Designing a minibinder against an archaeal PRC-barrel protein

Our target is a PRC-barrel domain-containing protein from Archaea, and the sequence here may be just one domain of it. The site takes in its N-terminal strand, the short helix that follows, a central strand and loop, and a stretch near the C-terminus.

Here is the target: MVKYIAAEELVGKEVVTNDGFDLGKFLDAEINEVTGKLTAMIIDANADSEFVNKLDIKDGKLKINYNSVLAVNDFIVVDRKSL

And here is our starting minibinder, 94 residues long: NNNGEETEEELAVKKGNIPKERMLKTIDNQINELEKAEKEADDEERELIEEVIQELKDLKKAVESLSEKTALIIYRFEFRRALKKIIKFPFANQ

The predicted pose of the binder on its target:
Amino acid sequence: MVKYIAAEELVGKEVVTNDGFDLGKFLDAEINEVTGKLTAMIIDANADSEFVNKLDIKDGKLKINYNSVLAVNDFIVVDRKSL
Amino acid sequence: NNNGEETEEELAVKKGNIPKERMLKTIDNQINELEKAEKEADDEERELIEEVIQELKDLKKAVESLSEKTALIIYRFEFRRALKKIIKFPFANQ
């Protein structure tokens, strides 16, 4: 189910793909100031991850489209195919 | 847009200028959305939603009373801060 939470509560939560690749840790959310919509999350990228080395990393950070998020529980789970 | 051409307002937004009318409309839209969500929220969510609604109402008053330049500075900081308190994520159902 969809639930409201403060981004601050997610800081440091591990982010993984639905097929088990570790992407890193949640740092922040990006919001479009014009629309008020959540557009992306910013991840402190796990440089040790083989999968992460294939992604577009800037200054040690990954930017993941919000629509890629599948579930939040002990981990933030993202759709591998959206990456 | 019907013809793919950008309006004057859309071009200003692309350059990082947000007119006061747009700021106020976006704040109002968020308040309305949260007021609807409040009715369906559990106790924990409702407390969070109420806090953010009040912050947005306070921000609206500030934007209304300030010059466009000063309002934009306050809006960029306070609107983002408020909305980061109330992001929607799909939580696993227990």

Every structure and binding outcome that follows is a computed prediction, and none has been measured.

At the start, the binder's C-terminal strand pairs with the target's N-terminal strand, while its fourth helix lies against the target loop around Glu33. Each design is made from the best one so far, which we call the template, and is compared with it.

1. Against the target, Glu45Lys makes for a worse predicted binder. In the binder's third helix, Glu45 rests against target Lys3 and hydrogen-bonds to the backbone of target Tyr4. The variant has no reliable pose, but placing one positive charge beside another is a plausible cost. We keep the glutamate.

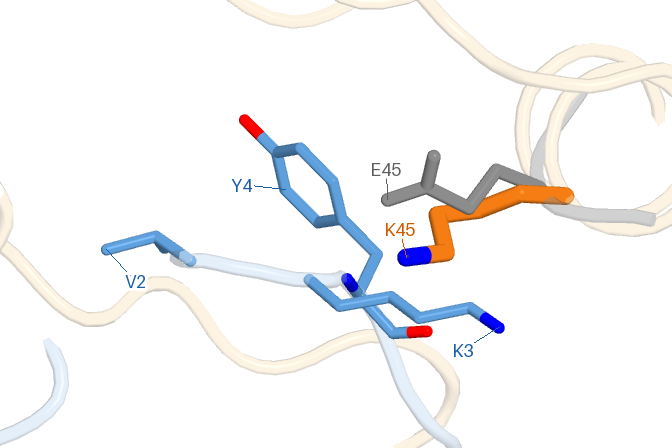
Glu45Lys is laid onto the template's pose, with the old side chain gray, the new one orange, and target Val2, Lys3 and Tyr4 blue. Only one of the repeated predictions is pictured each time, with dashes for its possible hydrogen bonds; the description keeps to bonds found in a majority of the models.

2. Combining Glu45Tyr, Lys84Tyr, Pro90Met and Asn93Val is likely detrimental to binding, relative to the template. Binder Lys84 normally forms a salt bridge with target Asp28, which tyrosine cannot do, and binder Pro90 sits against target Val69 and Leu70. Binder Asn93 only grazes target Met1. With the binder's Glu45 also gone and no dependable pose, we cannot apportion the blame.

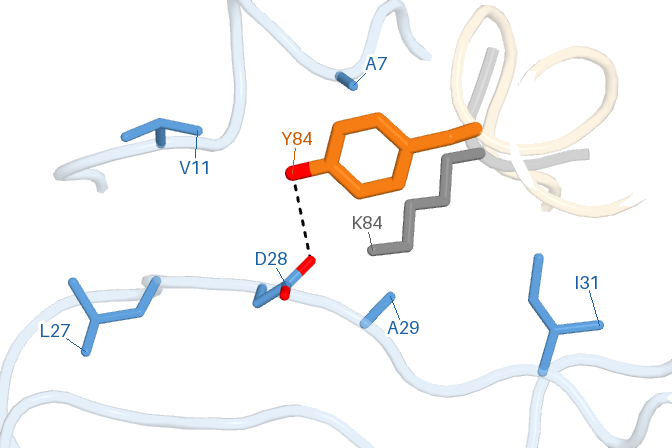
Lys84Tyr appears with target residues including Ala7, Asp28 and Ile31.

3. Together, Glu45Gln, Leu48Gln, Tyr75Thr and Arg76Gln make predicted binding weaker. In the template, Tyr75 hydrogen-bonds to the backbone of target Glu33, Arg76 pairs with that residue's charge, and Leu48 contacts target Ile5. The variant cannot be placed reliably, but a shorter residue at 75 and a neutral one at 76 could loosen the hold on that loop, whatever the third-helix substitutions add.

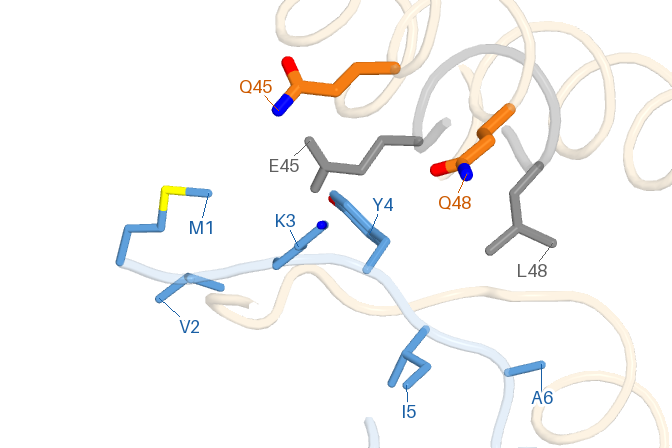
Glu45Gln and Leu48Gln are laid onto the template's pose beside target Lys3, Tyr4 and Ile5.

4. Leu48Met with Leu83Asn makes for a worse binder in the prediction. Both binder leucines make nonpolar contacts, Leu48 with target Ile5, and Leu83 with target Ile31 and Gly36. Polar asparagine is the more drastic replacement, though this pair, whose pose is uncertain, cannot single it out.

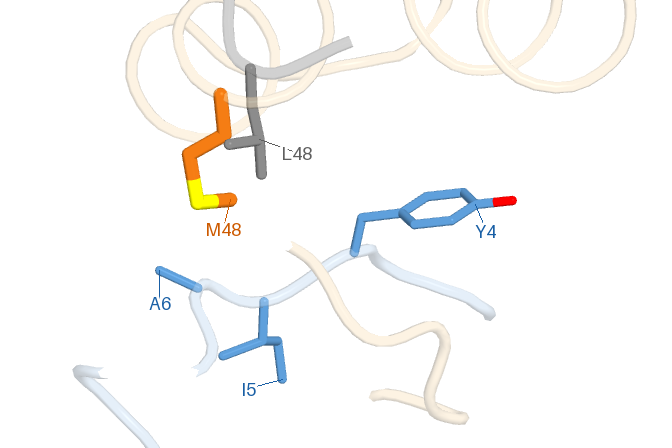
Leu48Met is shown with target Tyr4, Ile5 and Ala6.

5. Leu83Val alone is predicted to be detrimental to binding. Valine keeps this fourth-helix position nonpolar, so that property is apparently not enough. We have no trustworthy pose, but valine is shorter and less comfortable in a helix, and it may fail to reach target Ile31 and Gly36. The starting design remains our template.

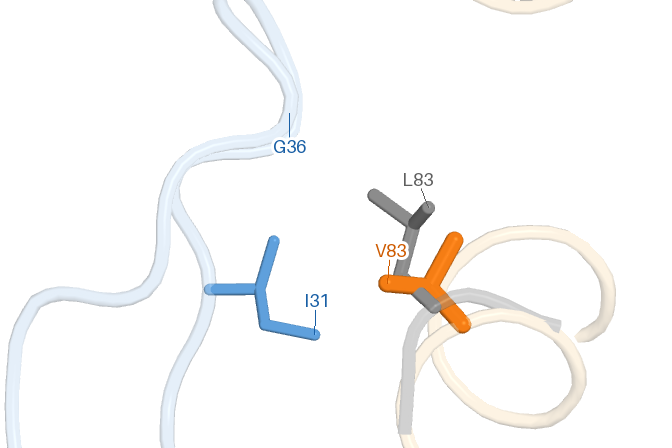
Leu83Val is shown with target Ile31 and Gly36.

6. Ile86Ala makes predicted binding stronger. In the binder's strand, isoleucine leans on target Tyr4, whereas alanine only brushes target Tyr4, Ile5 and Ala6. Elsewhere, binder Arg80 gains contact with target Ile31 and Glu33, including a hydrogen bond to the Ile31 backbone, while binder Lys85 loses its backbone bond to target Ala6. Perhaps removing bulk lets the neighbouring helix settle differently. This design becomes the template.

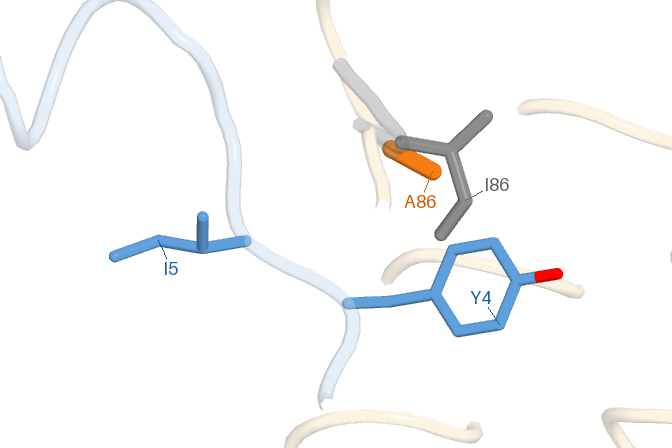
Ile86Ala is shown with target Tyr4 and Ile5.

7. Ala92Leu makes for a far worse predicted binder. Just past the binder's strand, Ala92 shares a backbone hydrogen bond with target Val72. Leucine has the same backbone groups, so that contact alone does not explain the drop. Its bulk may be hard to accommodate, but there is no reliable pose to check.

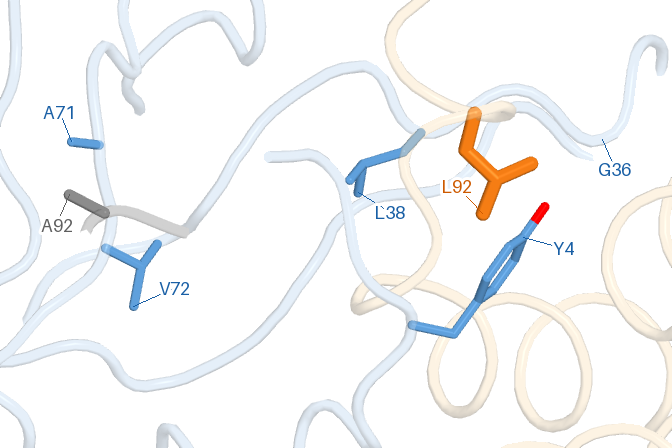
Ala92Leu is laid onto the template's pose, with target residues including Ala71 and Val72.

8. Glu45Met is likely detrimental to binding, relative to the template. Methionine still lies against target Lys3 and Tyr4, but the hydrogen bond to the Tyr4 backbone disappears. Binder Asp42 also loses its salt bridge to target Lys3, and binder Arg80 its packing against target Ile31. Taken with the lysine result, this suggests that glutamate's carboxylate supplies something a merely long side chain cannot.

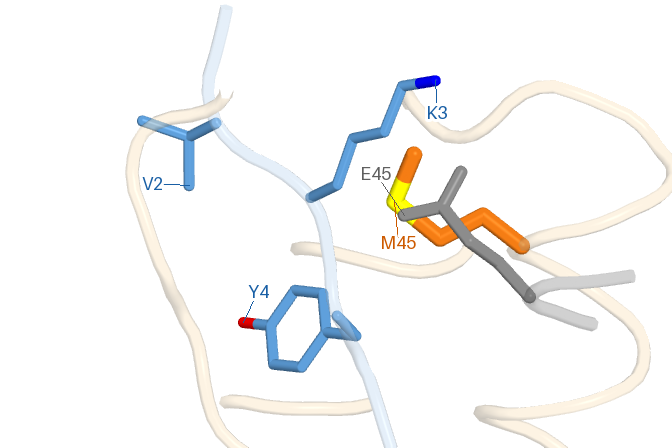
Glu45Met is shown with target Val2, Lys3 and Tyr4.

9. Ile87Trp makes computed binding far weaker. Binder Ile87 pairs its backbone with target Ile5 and tucks its side chain against target Ile5 and Ala7. No convincing pose emerges for tryptophan. Its broad, rigid ring is probably too large to fit while the strands stay paired.

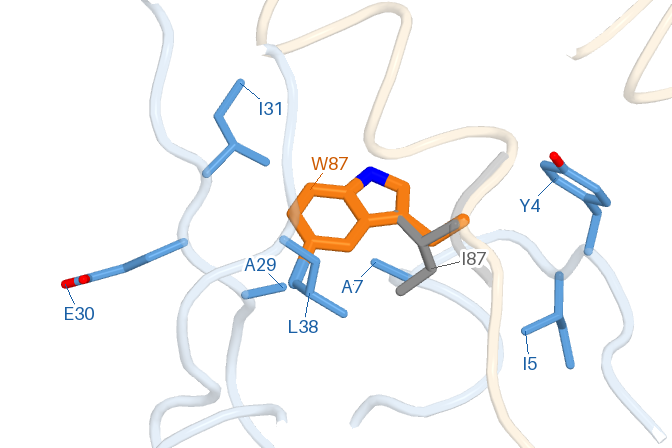
Ile87Trp appears among target Ile5, Ala7, Ala29, Ile31 and Leu38.

10. Lys15Arg, Leu34Phe, Leu48Asp and Lys85Asn make for a far worse predicted binder. In the template, Lys15 has no lasting contact and Lys85 only skims the target, but Leu34 meets target Tyr4 and Leu48 meets target Ile5. A charge beside that isoleucine could be costly, as could a bulkier neighbour for the tyrosine. The pose is unresolved, and we cannot separate these effects.

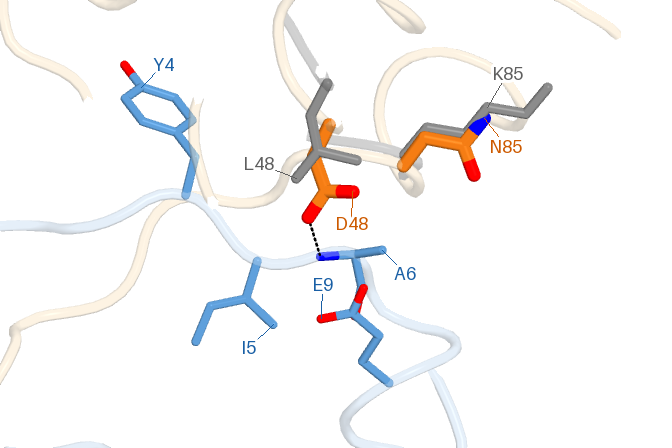
Leu48Asp and Lys85Asn are shown with target Tyr4, Ile5, Ala6 and Glu9.

11. The set Glu8Asn, Lys85Arg, Lys88Phe and Phe91Leu is likely very detrimental to binding. The first two positions have little or no contact with the target. Binder Lys88, however, lies against target Val2 and Tyr4, and binder Phe91 against target Lys3, Ile5 and Val72. That makes the strand substitutions the natural suspects, although we lack a credible pose to confirm it.

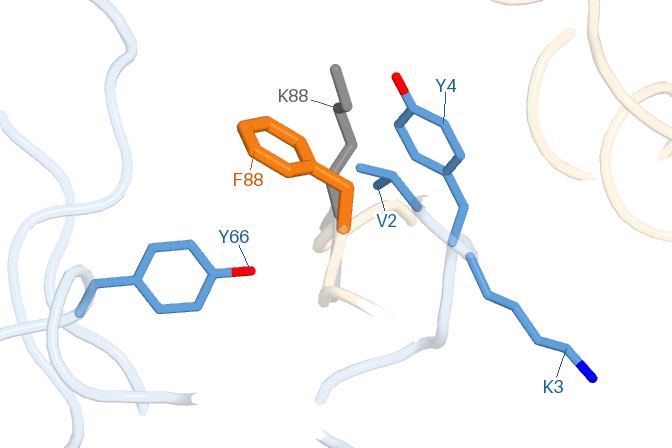
Lys88Phe is shown with target Val2, Lys3, Tyr4 and Tyr66.

12. Ala12His, Arg76Lys, Lys88Arg and Phe89Glu together make predicted binding far weaker. Binder Ala12 has no steady contact, and the next two substitutions preserve charge. Binder Phe89, though, sits among target Leu10, Leu38, Tyr66, Val69 and Val72. Burying a carboxylate in that hydrophobic pocket should be expensive, but with several substitutions and no settled pose, this remains an inference.

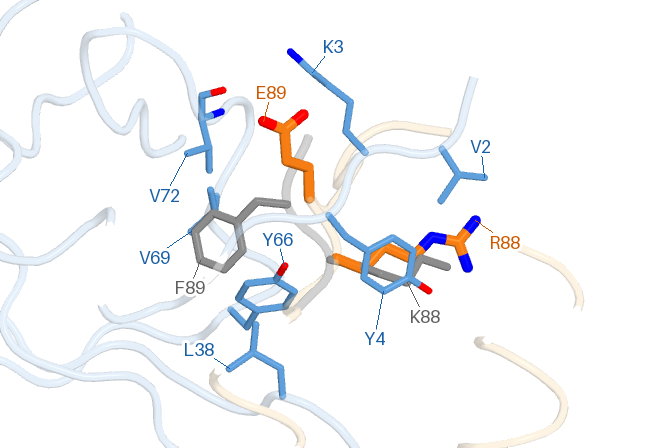
Phe89Glu and Lys88Arg appear with target residues including Tyr4, Leu38, Tyr66 and Val72.

13. Leu11Trp, Ala86Val, Phe89Trp and Phe91Ser make for a worse modelled binder. On the binder, Trp11 reaches target Val34, Val86 meets target Tyr4, and Trp89 fills the pocket while adding a hydrogen bond to the backbone of target Ile5. But Ser91 gives up phenylalanine's packing against target Lys3, Ile5 and Val72, and its backbone bond to target Met1. Binder Leu34, Leu48 and Arg80 lose contacts too. The losses seem to outweigh the gains.

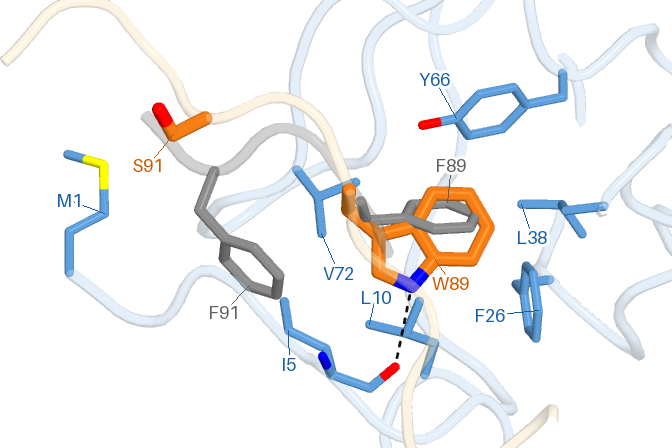
Phe89Trp and Phe91Ser appear with target residues including Met1, Ile5, Phe26 and Val72.

14. Glu45Tyr with Tyr75Arg is expected to be strongly detrimental to binding. Both original binder residues hydrogen-bond to the target's backbone, Glu45 at Tyr4 and Tyr75 at Glu33. The pair may therefore disturb separate parts of the interface at once, though the new contacts cannot be established.

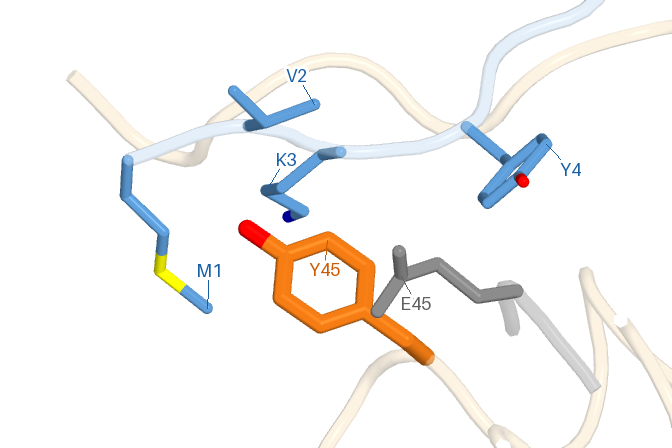
Glu45Tyr is laid onto the template's pose beside target Met1, Val2, Lys3 and Tyr4.

15. Tyr75Glu with Phe91Arg makes predicted binding far weaker. No firm pose is available, but in the template's geometry each substitution brings like charges together, binder Glu75 near target Glu33 and binder Arg91 near target Lys3. The ring that covers target Ile5 and Val72 is also lost. Our template still carries only Ile86Ala.

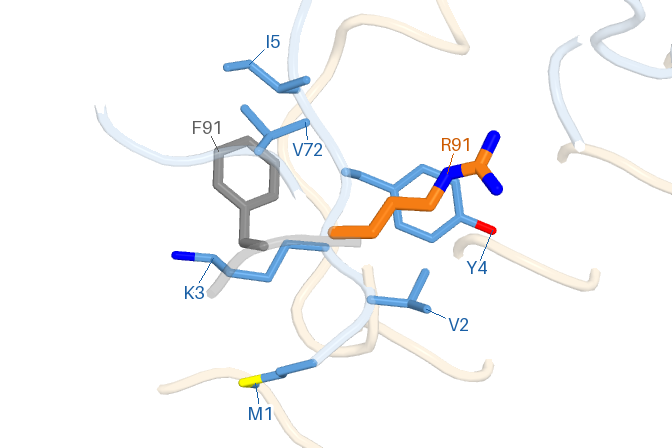
Phe91Arg is laid onto the template's pose near target Met1, Lys3, Ile5 and Val72.

16. Ala12Tyr with Lys88Pro makes for a better predicted binder. Binder position 12 has no steady contact before or after. Pro88 keeps the contact with target Tyr4 and the backbone hydrogen bond to target Tyr66, and exchanges target Val2 for Leu38, while binder Pro90 loses touch with target Leu70. Proline may stiffen the strand in a useful shape, but its effect is not isolated. Both substitutions enter the template.

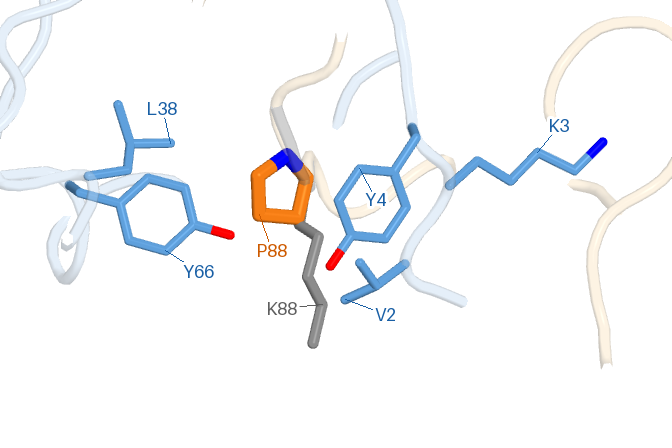
Lys88Pro appears with target residues including Val2, Tyr4, Leu38 and Tyr66.

17. Ile49Phe is likely detrimental to binding, relative to this new template. Either side chain reaches from the binder's third helix to target Tyr4, so the contacts do not explain the difference. We keep the isoleucine.

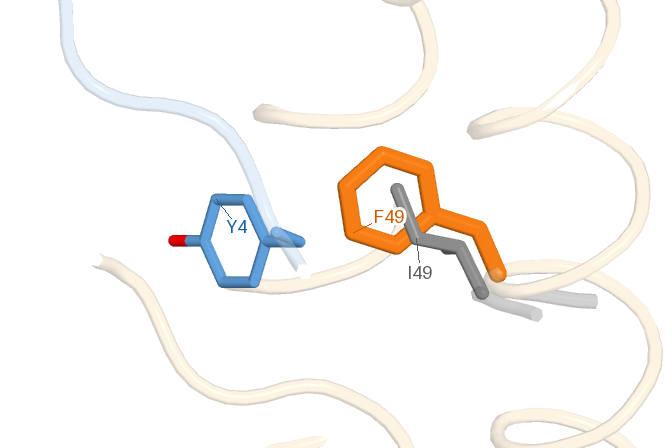
Ile49Phe is shown with target Tyr4.

18. Val13Gln, Glu44Lys, Phe79Leu and Ile87Leu together make predicted binding stronger. Binder Lys44 forms a salt bridge with target Glu9, where glutamate had no steady contact. Binder Leu87 keeps the backbone pairing with target Ile5, and its side chain now meets target Ala7, Ile31 and Leu38, while binder Pro90 regains target Leu70. There are losses on the binder's side too: Gln13 leaves target Val34, Leu79 retains target Glu33 but not Gly36, Asp42 loses its salt bridge, Tyr75 its packing against Glu33, and Arg80 its hydrogen bond to target Ile31. The new charge pair and leucine's fit plausibly compensate, though neither is tested alone. All four substitutions are kept.

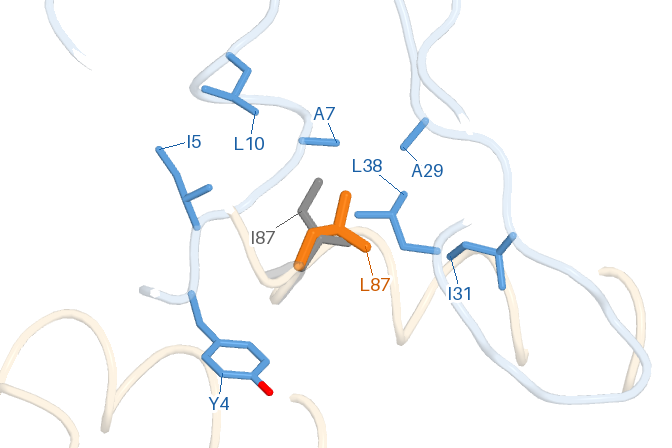
Ile87Leu appears among target Ile5, Ala7, Ile31 and Leu38.

That last design is the best overall, and it is predicted to bind far better than the start, with a well-defined modelled interface. It carries Ala12Tyr, Val13Gln, Glu44Lys, Phe79Leu, Ile86Ala, Ile87Leu and Lys88Pro.

Here is its sequence: NNNGEETEEELYQKKGNIPKERMLKTIDNQINELEKAEKEADDKERELIEEVIQELKDLKKAVESLSEKTALIIYRFELRRALKKALPFPFANQ

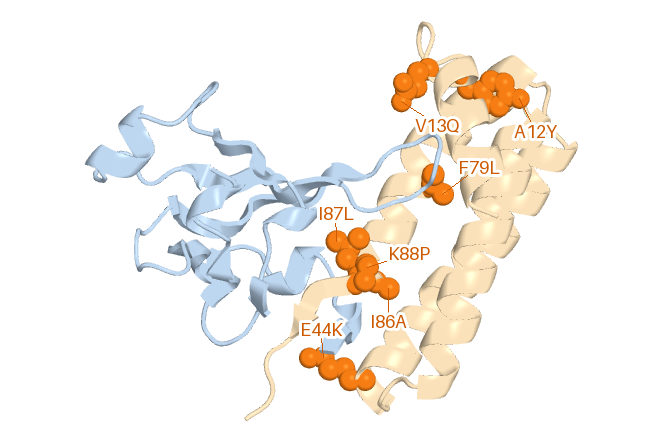
The whole final complex shows the target in pale blue and the binder in pale orange, with side chains that differ from the start as orange spheres.

So what does this target want? The predictions favor a binder strand, around positions 86 to 92, whose backbone pairs with the target's N-terminal strand and Val72. Along it, they favor small alanine at 86, an aliphatic residue of leucine's size at 87, and phenylalanines at 89 and 91, the first in the hydrophobic pocket and the second across target Lys3, Ile5 and Val72. Proline suits 88, and alanine suits 92. The evidence for Leu87 and for positions 88, 89 and 91 comes from combined substitutions.

From the binder's helices, the predictions favor glutamate at 45 for the backbone of target Tyr4, aliphatic side chains at 34, 48 and 49, and leucine at 83 against target Ile31. The best design also keeps Tyr75, Arg76 and Arg80 around target Glu33, and offers lysines at 44 and 84 to target Glu9 and Asp28.

They disfavor extra bulk at binder positions 49, 87 and 92, a shorter side chain at 83, and losing the carboxylate at 45. More tentatively, they disfavor polar or charged replacements for the hydrophobic residues at 48, 89 and 91.